The target was DNA polymerase-3 subunit epsilon from Nocardiopsaceae.

Target sequence: MSWHTGLLSSVDAETTGVDVETDRIVTWSRWTIRPSRGYKRCCTWLVDPGVDIPDGATAIHGVTTEHARQHGERARDAIPAIAADVLYWSREEGAVTVAYNAAYDITLLHRECLRYGRQDLADQLAALRPVVDPTVLDKQCDTFRKGSRKLGDVARHYGIDLAEQDAHGSAADALAAARVAYVIATRYPALGGMEPGDLHDRQVTWRADQCASLQRYLRKKDPPDTVVDPHWPLTPVPVVTQEALT

Starting nanobody, numbered sequentially along the chain: QVQLVESGGGLVQPGGSLRLSCAASGFTVSDNIMGWFRQDPGKEREFVAALAPLYGQIAYADSVKGRFTISRDNAKNTLYLQMNNPKPEDTAVYYCARIRYIYEGGFRVRATYWGQGTQVTVSS

Predicted complex (target, then binder):
């Protein structure tokens, strides 16, 4: 049984920014997909994060502070519901969780759970398995391809027409991520035939190696103390130690 | 326009005390990993102390543990280093640091922002 033709739960967030320790979820989308049966369904949350959404973030995803405040579900209520939804599809339905650049979205959700006093959900997200991340797979299978590996560019590379998707924002991105994962697994049958738990564990190592390689490259250029965080699919809460900060 | 401005450096006697301050603007101190580093002339910059935002974890270099205390005042958006019982080897330029891990090009990268530094001299 190939994981990419079974049940997939693909997720994506739009947010206030690039810092998972402080930034907030603004939208969250989850697509449930059974490619072998042509089935797909989407669920989307609009979240009022309770803070201003920077103009730069709004320029990317179109959600203003005023719109989120007026129409969004309060983060205190929405975040536990989103986390429970992710965990339900993974644990109860046995879906493989797909996320493009998974450490970003999963870590952000984890930190949001902590922010609203839900250590129980945060601990379960920290154990989320199996996860498939097309950014890790694409880099592993096509290491020397030049150019951007942003979702839109990778989707085009694999022949996926994003314009024909009837979806916007995080819903469009979550669907695209699942389609990229499917095409990669089809093109590279060794990946598609792998047990999803084993594939998850391999991605932990592959991503760590990818990060180490990038760190060595960046340190040659400037600055020489650059750190690239190797953790995947979730970054632990930062540990402040001499080793971590030197 | 992120700014970190250290102050409070100067001459101190061994066994005395000195308090360094780092006034921050353009960001919120309590939301960031904040640290103190120091540098002797001709040597590499070395870690002194750091404070994490979410759970308030604190770390100290072994050489200062028990003598120095890092803290912050959220109302003033200011980081502190209380230096008790300083020794001649604590003589250095002390730097305040803001440490972030941000996503760039799909990877999480550490970015460190430094202040101008403040001289601390412990007389022998």
């Amino acid at each position: 049984m190939s994981w990419h033709t079974g049940l997939l739960s693909s997720v994506d967030a739009e947010t206030t920014g690039v810092d998972v320790e402080t930034d907030r979820i603004v939208t969250w989308s989850r697509w449930t997909i059974r490619p072998s049966r042509g089935y797909k369904r989407c669920c989307t949350w609009l979240v009022d994060p309770g803070v201003d959404i920077p103009d730069g973030a709004t320029a990317i995803h179109g959600v203003t502070t005023e719109h989120a405040r007026q129409h969004g579900e309060r983060a205190r209520d929405a975040i536990p519901a989103i986390a429970a939804d992710v965990l339900y599809w993974s644990r109860e339905e046995g879906a493989v969780t797909v996320a493009y650049n998974a450490a970003y979205d999963i870590t952000l959700l984890h930190r949001e759970c902590l922010r609203y006093g839900r250590q129980d959900l945060a601990d379960q997200l920290a154990a989320l398995r199996p996860v498939v991340d097309p950014t890790v797979l694409d880099k592993q299978c096509d290491t020397f391809r030049k150019g951007s590996r942003k979702l839109g560019d990778v989707a085009r590379h694999y022949g996926i027409d994003l314009a024909e998707q009837d979806a916007h924002g995080s819903a469009a991105d979550a669907l695209a991520a699942a389609r990229v994962a499917y095409v990669i697994a089809t093109r590279y049958p060794a990946l598609g035939g792998m047990e999803p738990g084993d594939l998850h564990d391999r991605q932990v190592t592959w991503r760590a190696d990818q990060c180490a390689s990038l760190q060595r490259y960046l340190r040659k250029k400037d600055p020489p103390d650059t750190v690239v965080d190797p953790h995947w699919p979730l970054t632990p809460v930062p540990v402040v130690t001499q080793e971590a900060l030197t | 326009q992120v700014q970190l401005v250290e102050s409070g450096g100067g001459l101190v006697q061994p066994g005395g005390s000195l308090r360094l301050s780092c006034a921050a603007s353009g960001f919120t101190v309590s939301d960031n990993i904040m640290g103190w580093f120091r540098q002797d002339p001709g040597k590499e910059r070395e870690f002194v102390a750091a404070l994490a935002p979410l759970y308030g974890q604190i770390a100290y270099a072994d050489s200062v543990k028990g003598r120095f205390t890092i803290s912050r005042d959220n109302a003033k958006n200011t980081l502190y280093l209380q230096m008790n019982n300083p020794k001649p080897e604590d003589t250095a330029v002390y730097y305040c640091a803001r440490i972030r891990y941000i996503y760039e090009g799909g990877f999480r990268v550490r970015a460190t922002y430094w202040g101008q530094g403040t001289q601390v001299t412990v007389s022998s």

All structures and binding outcomes here came from computational prediction, and none was measured experimentally.

The first variant changed the nanobody's phenylalanine 107 to isoleucine and valine 109 to lysine, and was predicted to bind more weakly. In CDR3, Phe107 had rested among the target's Arg207, Gln210, Cys211, Leu214 and Val228, while Val109 only grazed the target. The variant could not be placed reliably. Losing the ring was a plausible cause, though the substitutions were not separated, and the starting sequence remained the working design.

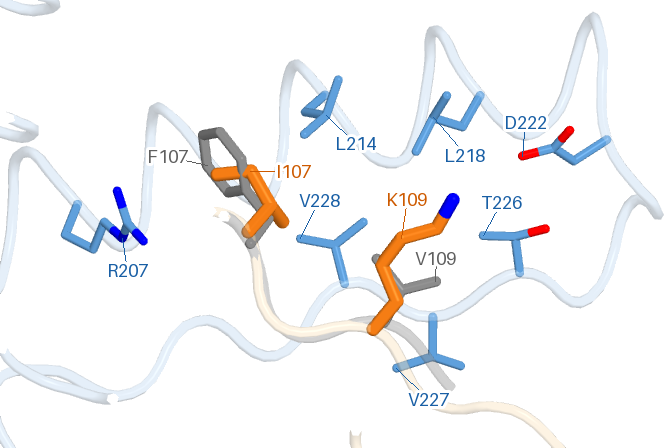
Phenylalanine 107 to isoleucine and valine 109 to lysine near target Arg207, Leu214 and Val228, with old side chains gray, new ones orange and target residues blue. These views use one predicted model apiece and draw its polar contacts as dashes; the discussion ignores those that don't recur across predictions.

Changing isoleucine 33 to aspartate in CDR1 was expected to hurt badly. Ile33 had lain against the target's Pro238, and without it no dependable complex emerged. A carboxylate probably paid a high price for shedding water beside this nonpolar surface.

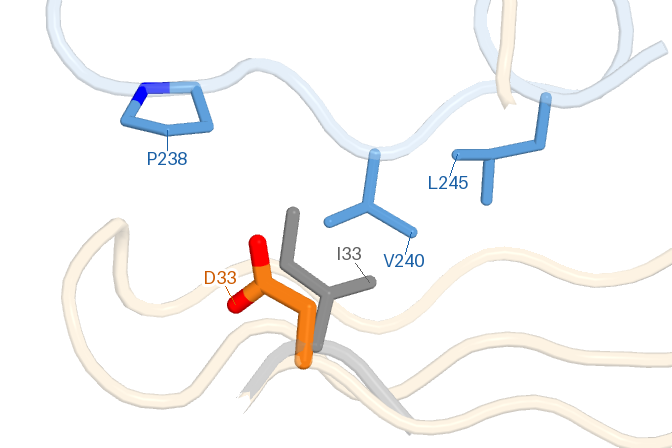
Isoleucine 33 to aspartate, overlaid on the earlier pose, near target Pro238, Val240 and Leu245.

With valine 29 to isoleucine in CDR1 and alanine 111 to lysine in CDR3, predicted binding was stronger. Neither position touched the target consistently before or after, so the contacts did not explain the gain. Both substitutions entered the working design.

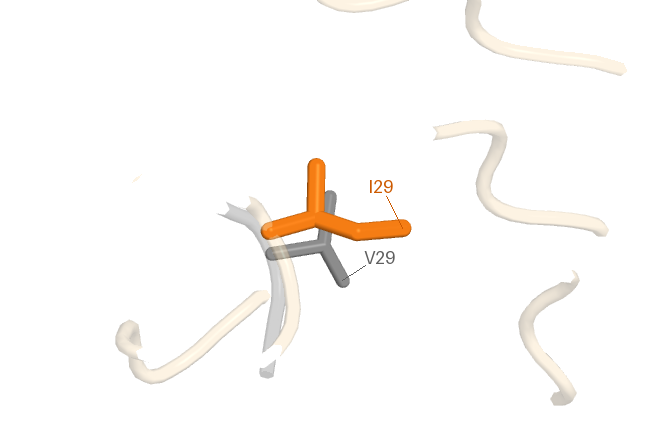
Valine 29 to isoleucine, with no target residue close enough to draw.

Alanine 52 to isoleucine, in CDR2, was predicted to diminish binding. The alanine had met the target's Val240, and isoleucine reached Pro238 as well. Elsewhere, the nanobody's Arg110 picked up target Thr246, while its Ala59 lost target Thr241. The branched side chain may have nudged the neighboring target loop out of a better fit.

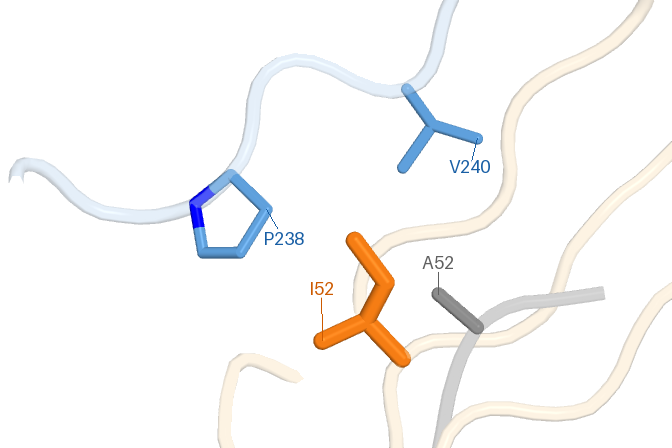
Alanine 52 to isoleucine beside target Pro238 and Val240.

A variant combining glutamine 57 to phenylalanine with tyrosine 101 to phenylalanine was predicted to bind more weakly. Gln57 in CDR2 had hydrogen-bonded to the backbone of target Val240, which a phenyl ring cannot do, and the ring settled against Val237 instead. Position 101 stayed marginal. Although the nanobody's Tyr55 gained a hydrogen bond to target Glu21, its Tyr103 lost a backbone bond to target Val18. The lost bonds may have outweighed the new contacts.

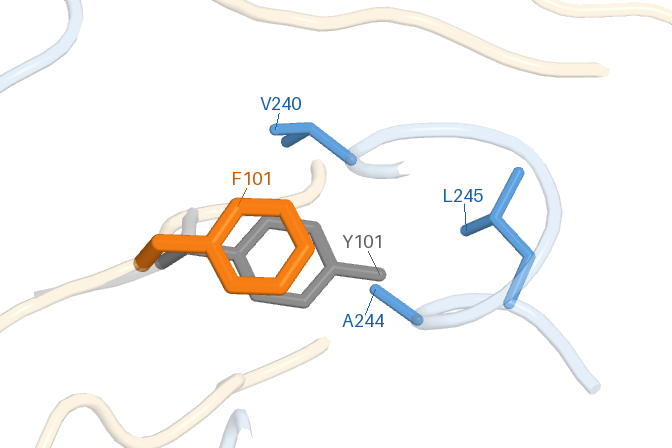
Tyrosine 101 to phenylalanine near target Val240, Ala244 and Leu245.

Tyrosine 103 to phenylalanine, in CDR3, was expected to help, and it joined the working design. The tyrosine's hydroxyl had bonded to the backbone of target Ala103 and Tyr104. Phenylalanine gave that up but kept the main-chain bond to Val18 and the contacts with Val20 and Tyr104, and now also pressed against Asn101 and Ala103. The nanobody's Arg108 added a hydrogen bond to target Thr235. The ring apparently sat better without a hydroxyl to accommodate.

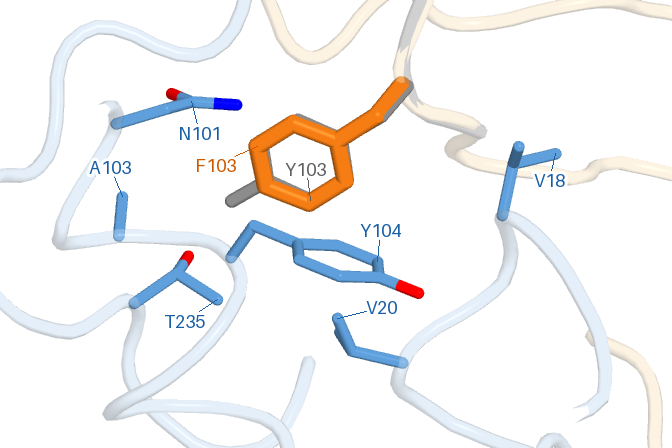
Tyrosine 103 to phenylalanine among target Val18, Val20, Asn101, Ala103 and Tyr104.

Predicted binding was far weaker after alanine 50 to phenylalanine and isoleucine 102 to glycine. Ala50 in CDR2 had only brushed the target's Val240 and Leu245, while Ile102 in CDR3 leaned on Val18 and Asp19. The model found no convincing arrangement for the variant. Crowding at 50, or lost packing and a floppier loop at 102, could each have been responsible.

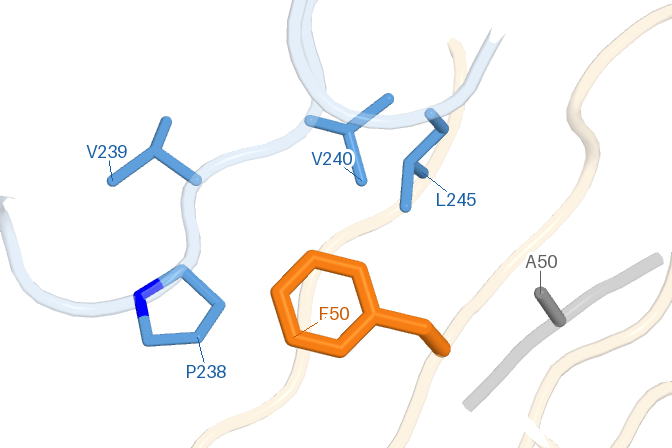
Alanine 50 to phenylalanine near target Pro238, Val240 and Leu245.

Alanine 52 to valine was predicted to diminish binding sharply. Valine touched target Val240 just as alanine had, so the contacts offered little explanation. Taken with isoleucine, it suggested that branching close to the backbone was unwelcome here. Size alone could not be the reason, since the smaller valine fared worse.

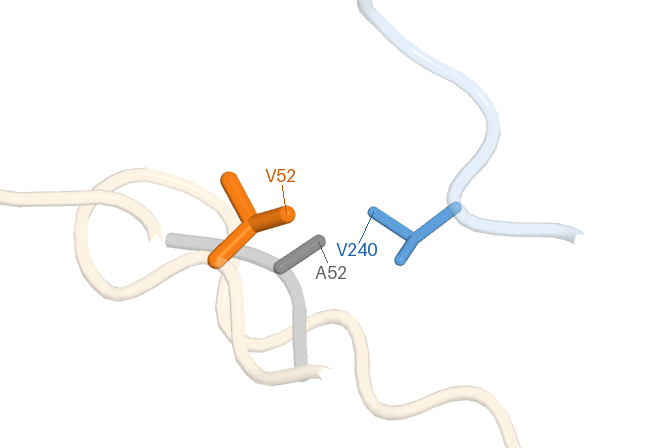
Alanine 52 to valine beside target Val240.

Pairing alanine 59 to leucine with phenylalanine 107 to histidine was expected to hurt considerably. Ala59 in CDR2 had fitted against the target's Val240 and Thr241, and Phe107 against the patch around Cys211 and Leu214. No trustworthy binding mode remained. Leucine may have been too bulky, or histidine too polar for a largely greasy site.

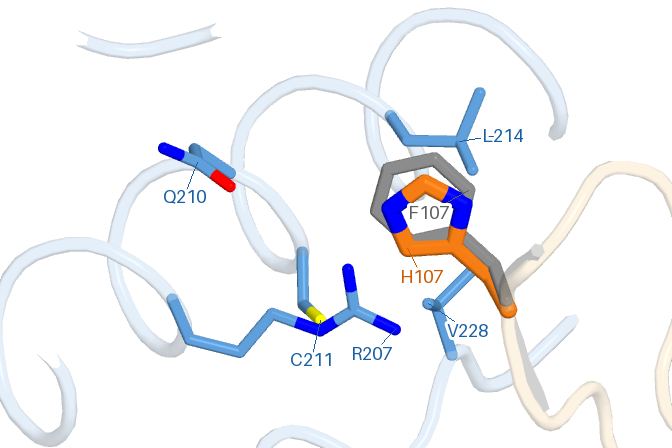
Phenylalanine 107 to histidine near target Arg207, Cys211, Leu214 and Val228.

When phenylalanine 107 to tyrosine came with arginine 108 to glutamate, the variant was predicted to bind much more weakly. Arg108 had formed salt bridges with the target's Glu21 and Asp229, despite lying near its Arg111, and had hydrogen-bonded to Thr235. The new complex was too uncertain to read. Glutamate would have faced both acids with a like charge, though the added hydroxyl at 107 could also have contributed.

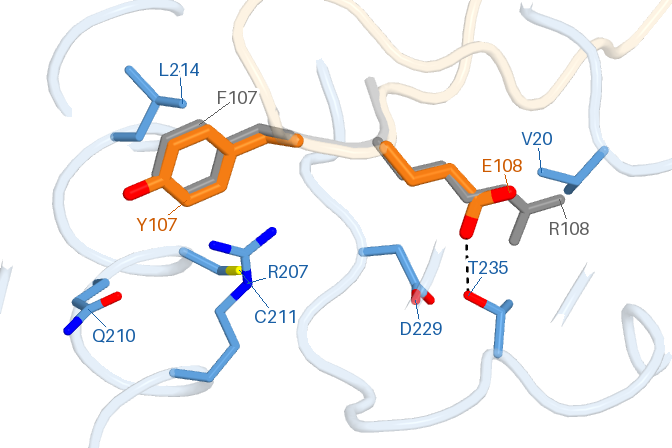
Arginine 108 to glutamate and phenylalanine 107 to tyrosine near target Leu214, Asp229 and Thr235.

Arginine 100 to histidine, also in CDR3, was predicted to diminish binding. The salt bridge to target Asp19 became a hydrogen bond. Histidine is shorter and mostly neutral, so the result suggested that this aspartate was best met by a full positive charge.

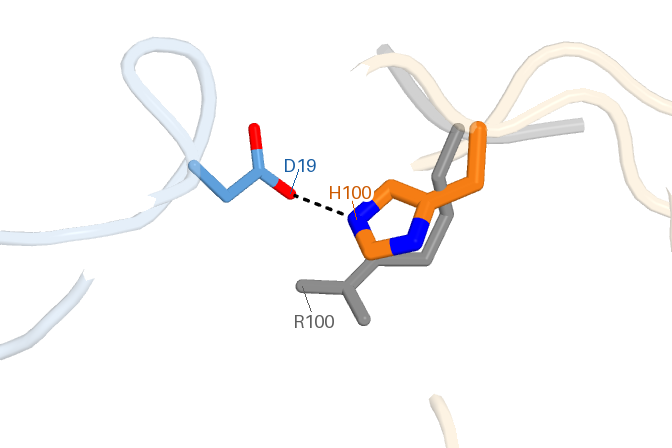
Arginine 100 to histidine beside target Asp19.

Tyrosine 101 to valine together with phenylalanine 103 to glycine left predicted binding much weaker, with no credible placement on the target. Tyr101 had made only glancing contacts, whereas Phe103 had nestled among the target's Val20, Asn101, Ala103 and Tyr104. Emptying that site seemed the likelier cause, although neither substitution was tested alone.

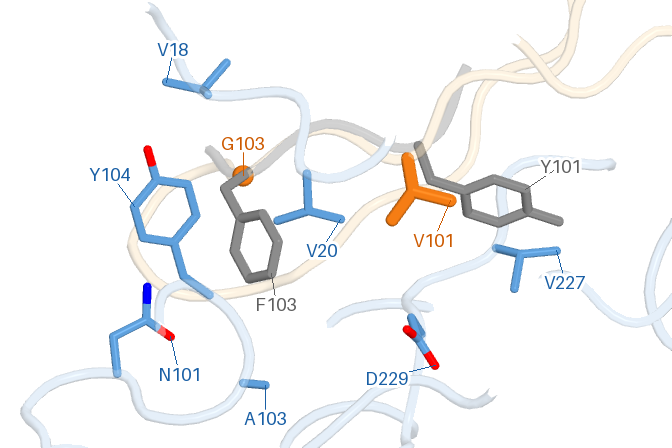
Phenylalanine 103 to glycine and tyrosine 101 to valine near target Val18, Val20 and Tyr104.

Alanine 52 to serine with valine 109 to lysine was predicted to boost binding greatly, and both were carried into the working design. Ser52 only skimmed target Val240, while Lys109 reached Leu218, presumably with the hydrocarbon part of its long side chain. The nanobody's Tyr55 now lay against target Glu21 and hydrogen-bonded to it, and its Gln57 gained a bond to the backbone of target Pro238, although Phe103 lost target Asn101. Neither substitution could be credited alone. Lys109 had also been in the first variant, which cast further suspicion on the isoleucine at 107 there.

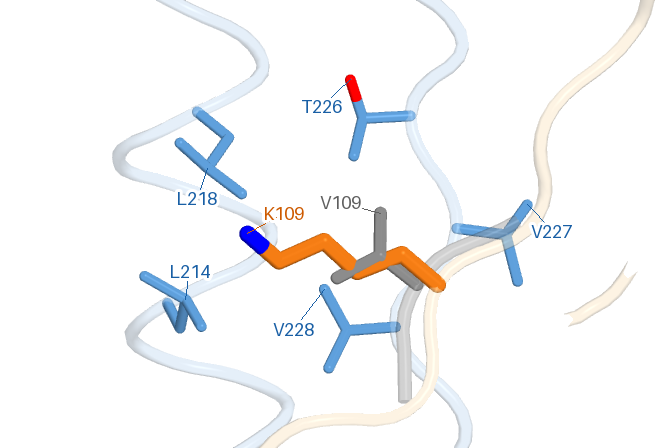
Valine 109 to lysine near target Leu218, Val227 and Val228.

For alanine 59 to histidine, predicted binding was far weaker. Histidine met target Val239 instead of Val240, the framework residue Phe47 left target Leu245 for Val240, and Tyr55 lost its hold on target Glu21. As leucine had hinted, this position seemed to have little spare room, and the ring probably displaced the target loop.

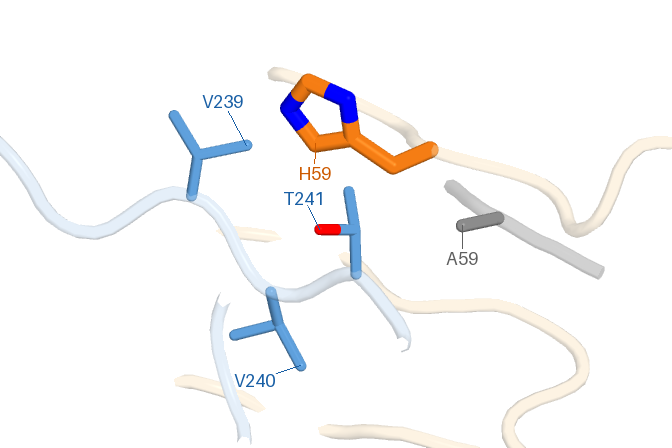
Alanine 59 to histidine near target Val239, Val240 and Thr241.

The variant with isoleucine 33 to leucine and phenylalanine 107 to tyrosine was expected to hurt binding severely. Both positions kept their target partners, Val240 for 33 and Arg207, Cys211, Leu214 and Val228 for 107. However, the nanobody's Asp31 lost target Thr22 and its Tyr55 lost target Glu21. Small changes in shape or polarity may have shifted the binder, but the contacts did not show which substitution mattered.

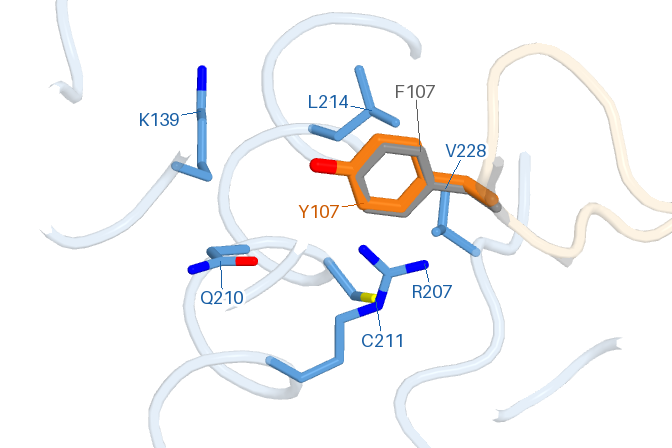
Phenylalanine 107 to tyrosine among target Arg207, Cys211, Leu214 and Val228.

Serine 52 to methionine plus isoleucine 102 to tyrosine was predicted to bind far more weakly. Methionine extended to the target's Pro238 and Val239, while tyrosine kept only a light touch on Val18, where isoleucine had fitted closely. Tyr55 again left target Glu21. Either substitution could have been costly, but the result was consistent with position 52 needing to stay small.

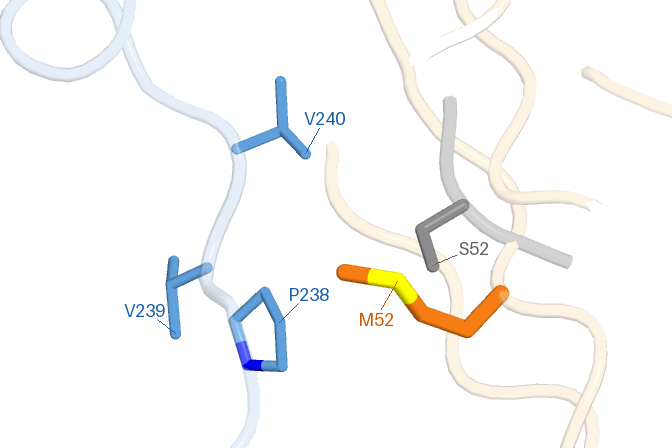
Serine 52 to methionine near target Pro238, Val239 and Val240.

Isoleucine 33 to phenylalanine with phenylalanine 103 to tryptophan was predicted to diminish binding substantially. Phe33 added the target's Glu21 and Pro238 to its contact with Val240, and Trp103 gained packing with Val18 and Asn101 but lost Val20. The nanobody's Asp31 and Tyr55 parted from target Thr22 and Glu21. One or both larger rings may have won local contact at the expense of the overall fit.

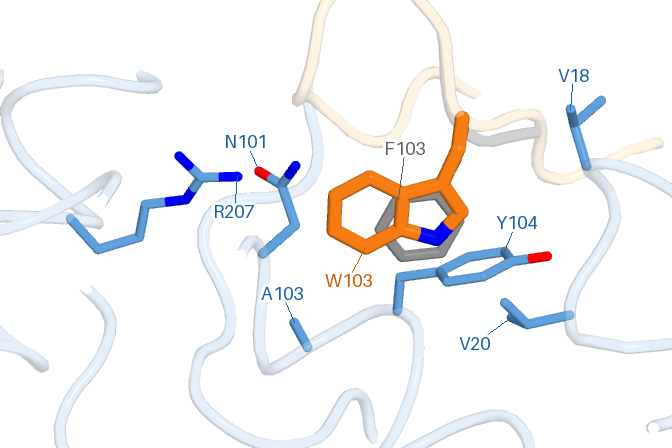
Phenylalanine 103 to tryptophan among target Val18, Val20, Asn101 and Tyr104.

The best design overall therefore carried valine 29 to isoleucine, alanine 52 to serine, tyrosine 103 to phenylalanine, valine 109 to lysine and alanine 111 to lysine. It was predicted to bind far more tightly than the starting nanobody, with a confidently modelled interface.

Final sequence: QVQLVESGGGLVQPGGSLRLSCAASGFTISDNIMGWFRQDPGKEREFVAALSPLYGQIAYADSVKGRFTISRDNAKNTLYLQMNNPKPEDTAVYYCARIRYIFEGGFRKRKTYWGQGTQVTVSS

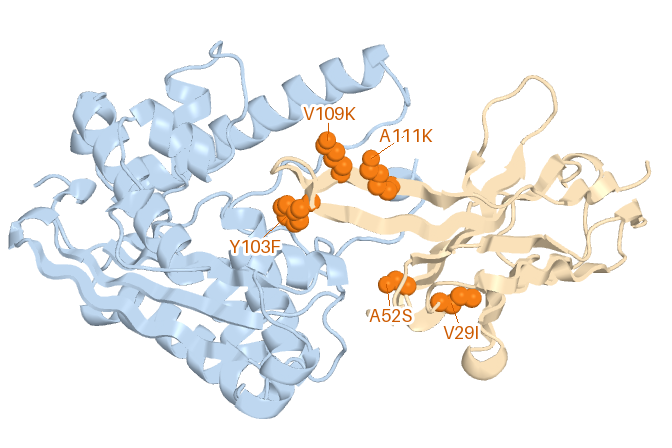
The final complex, with the target pale blue, the nanobody pale orange and the side chains that differ from the start as orange spheres.

The predictions favored a binder led by CDR3, with phenylalanine at 103 against the target's Val20 and Tyr104 and another at 107 against its Cys211, Leu214 and Val228. They favored arginines at 100 and 108, facing the target's Asp19, Glu21 and Asp229, along with isoleucine at 102 beside target Val18 and lysine at 109 reaching target Leu218. Along the target loop around Val240, the preferred binder residues were isoleucine at 33, small side chains at 52 and 59, and a backbone-bonding glutamine at 57, with Tyr55 nearby holding target Glu21. The modelled results argued against acids at 33 or 108, branching or bulk at 52, bulk at 59, and replacing either phenylalanine, though several of these lessons rested on paired substitutions.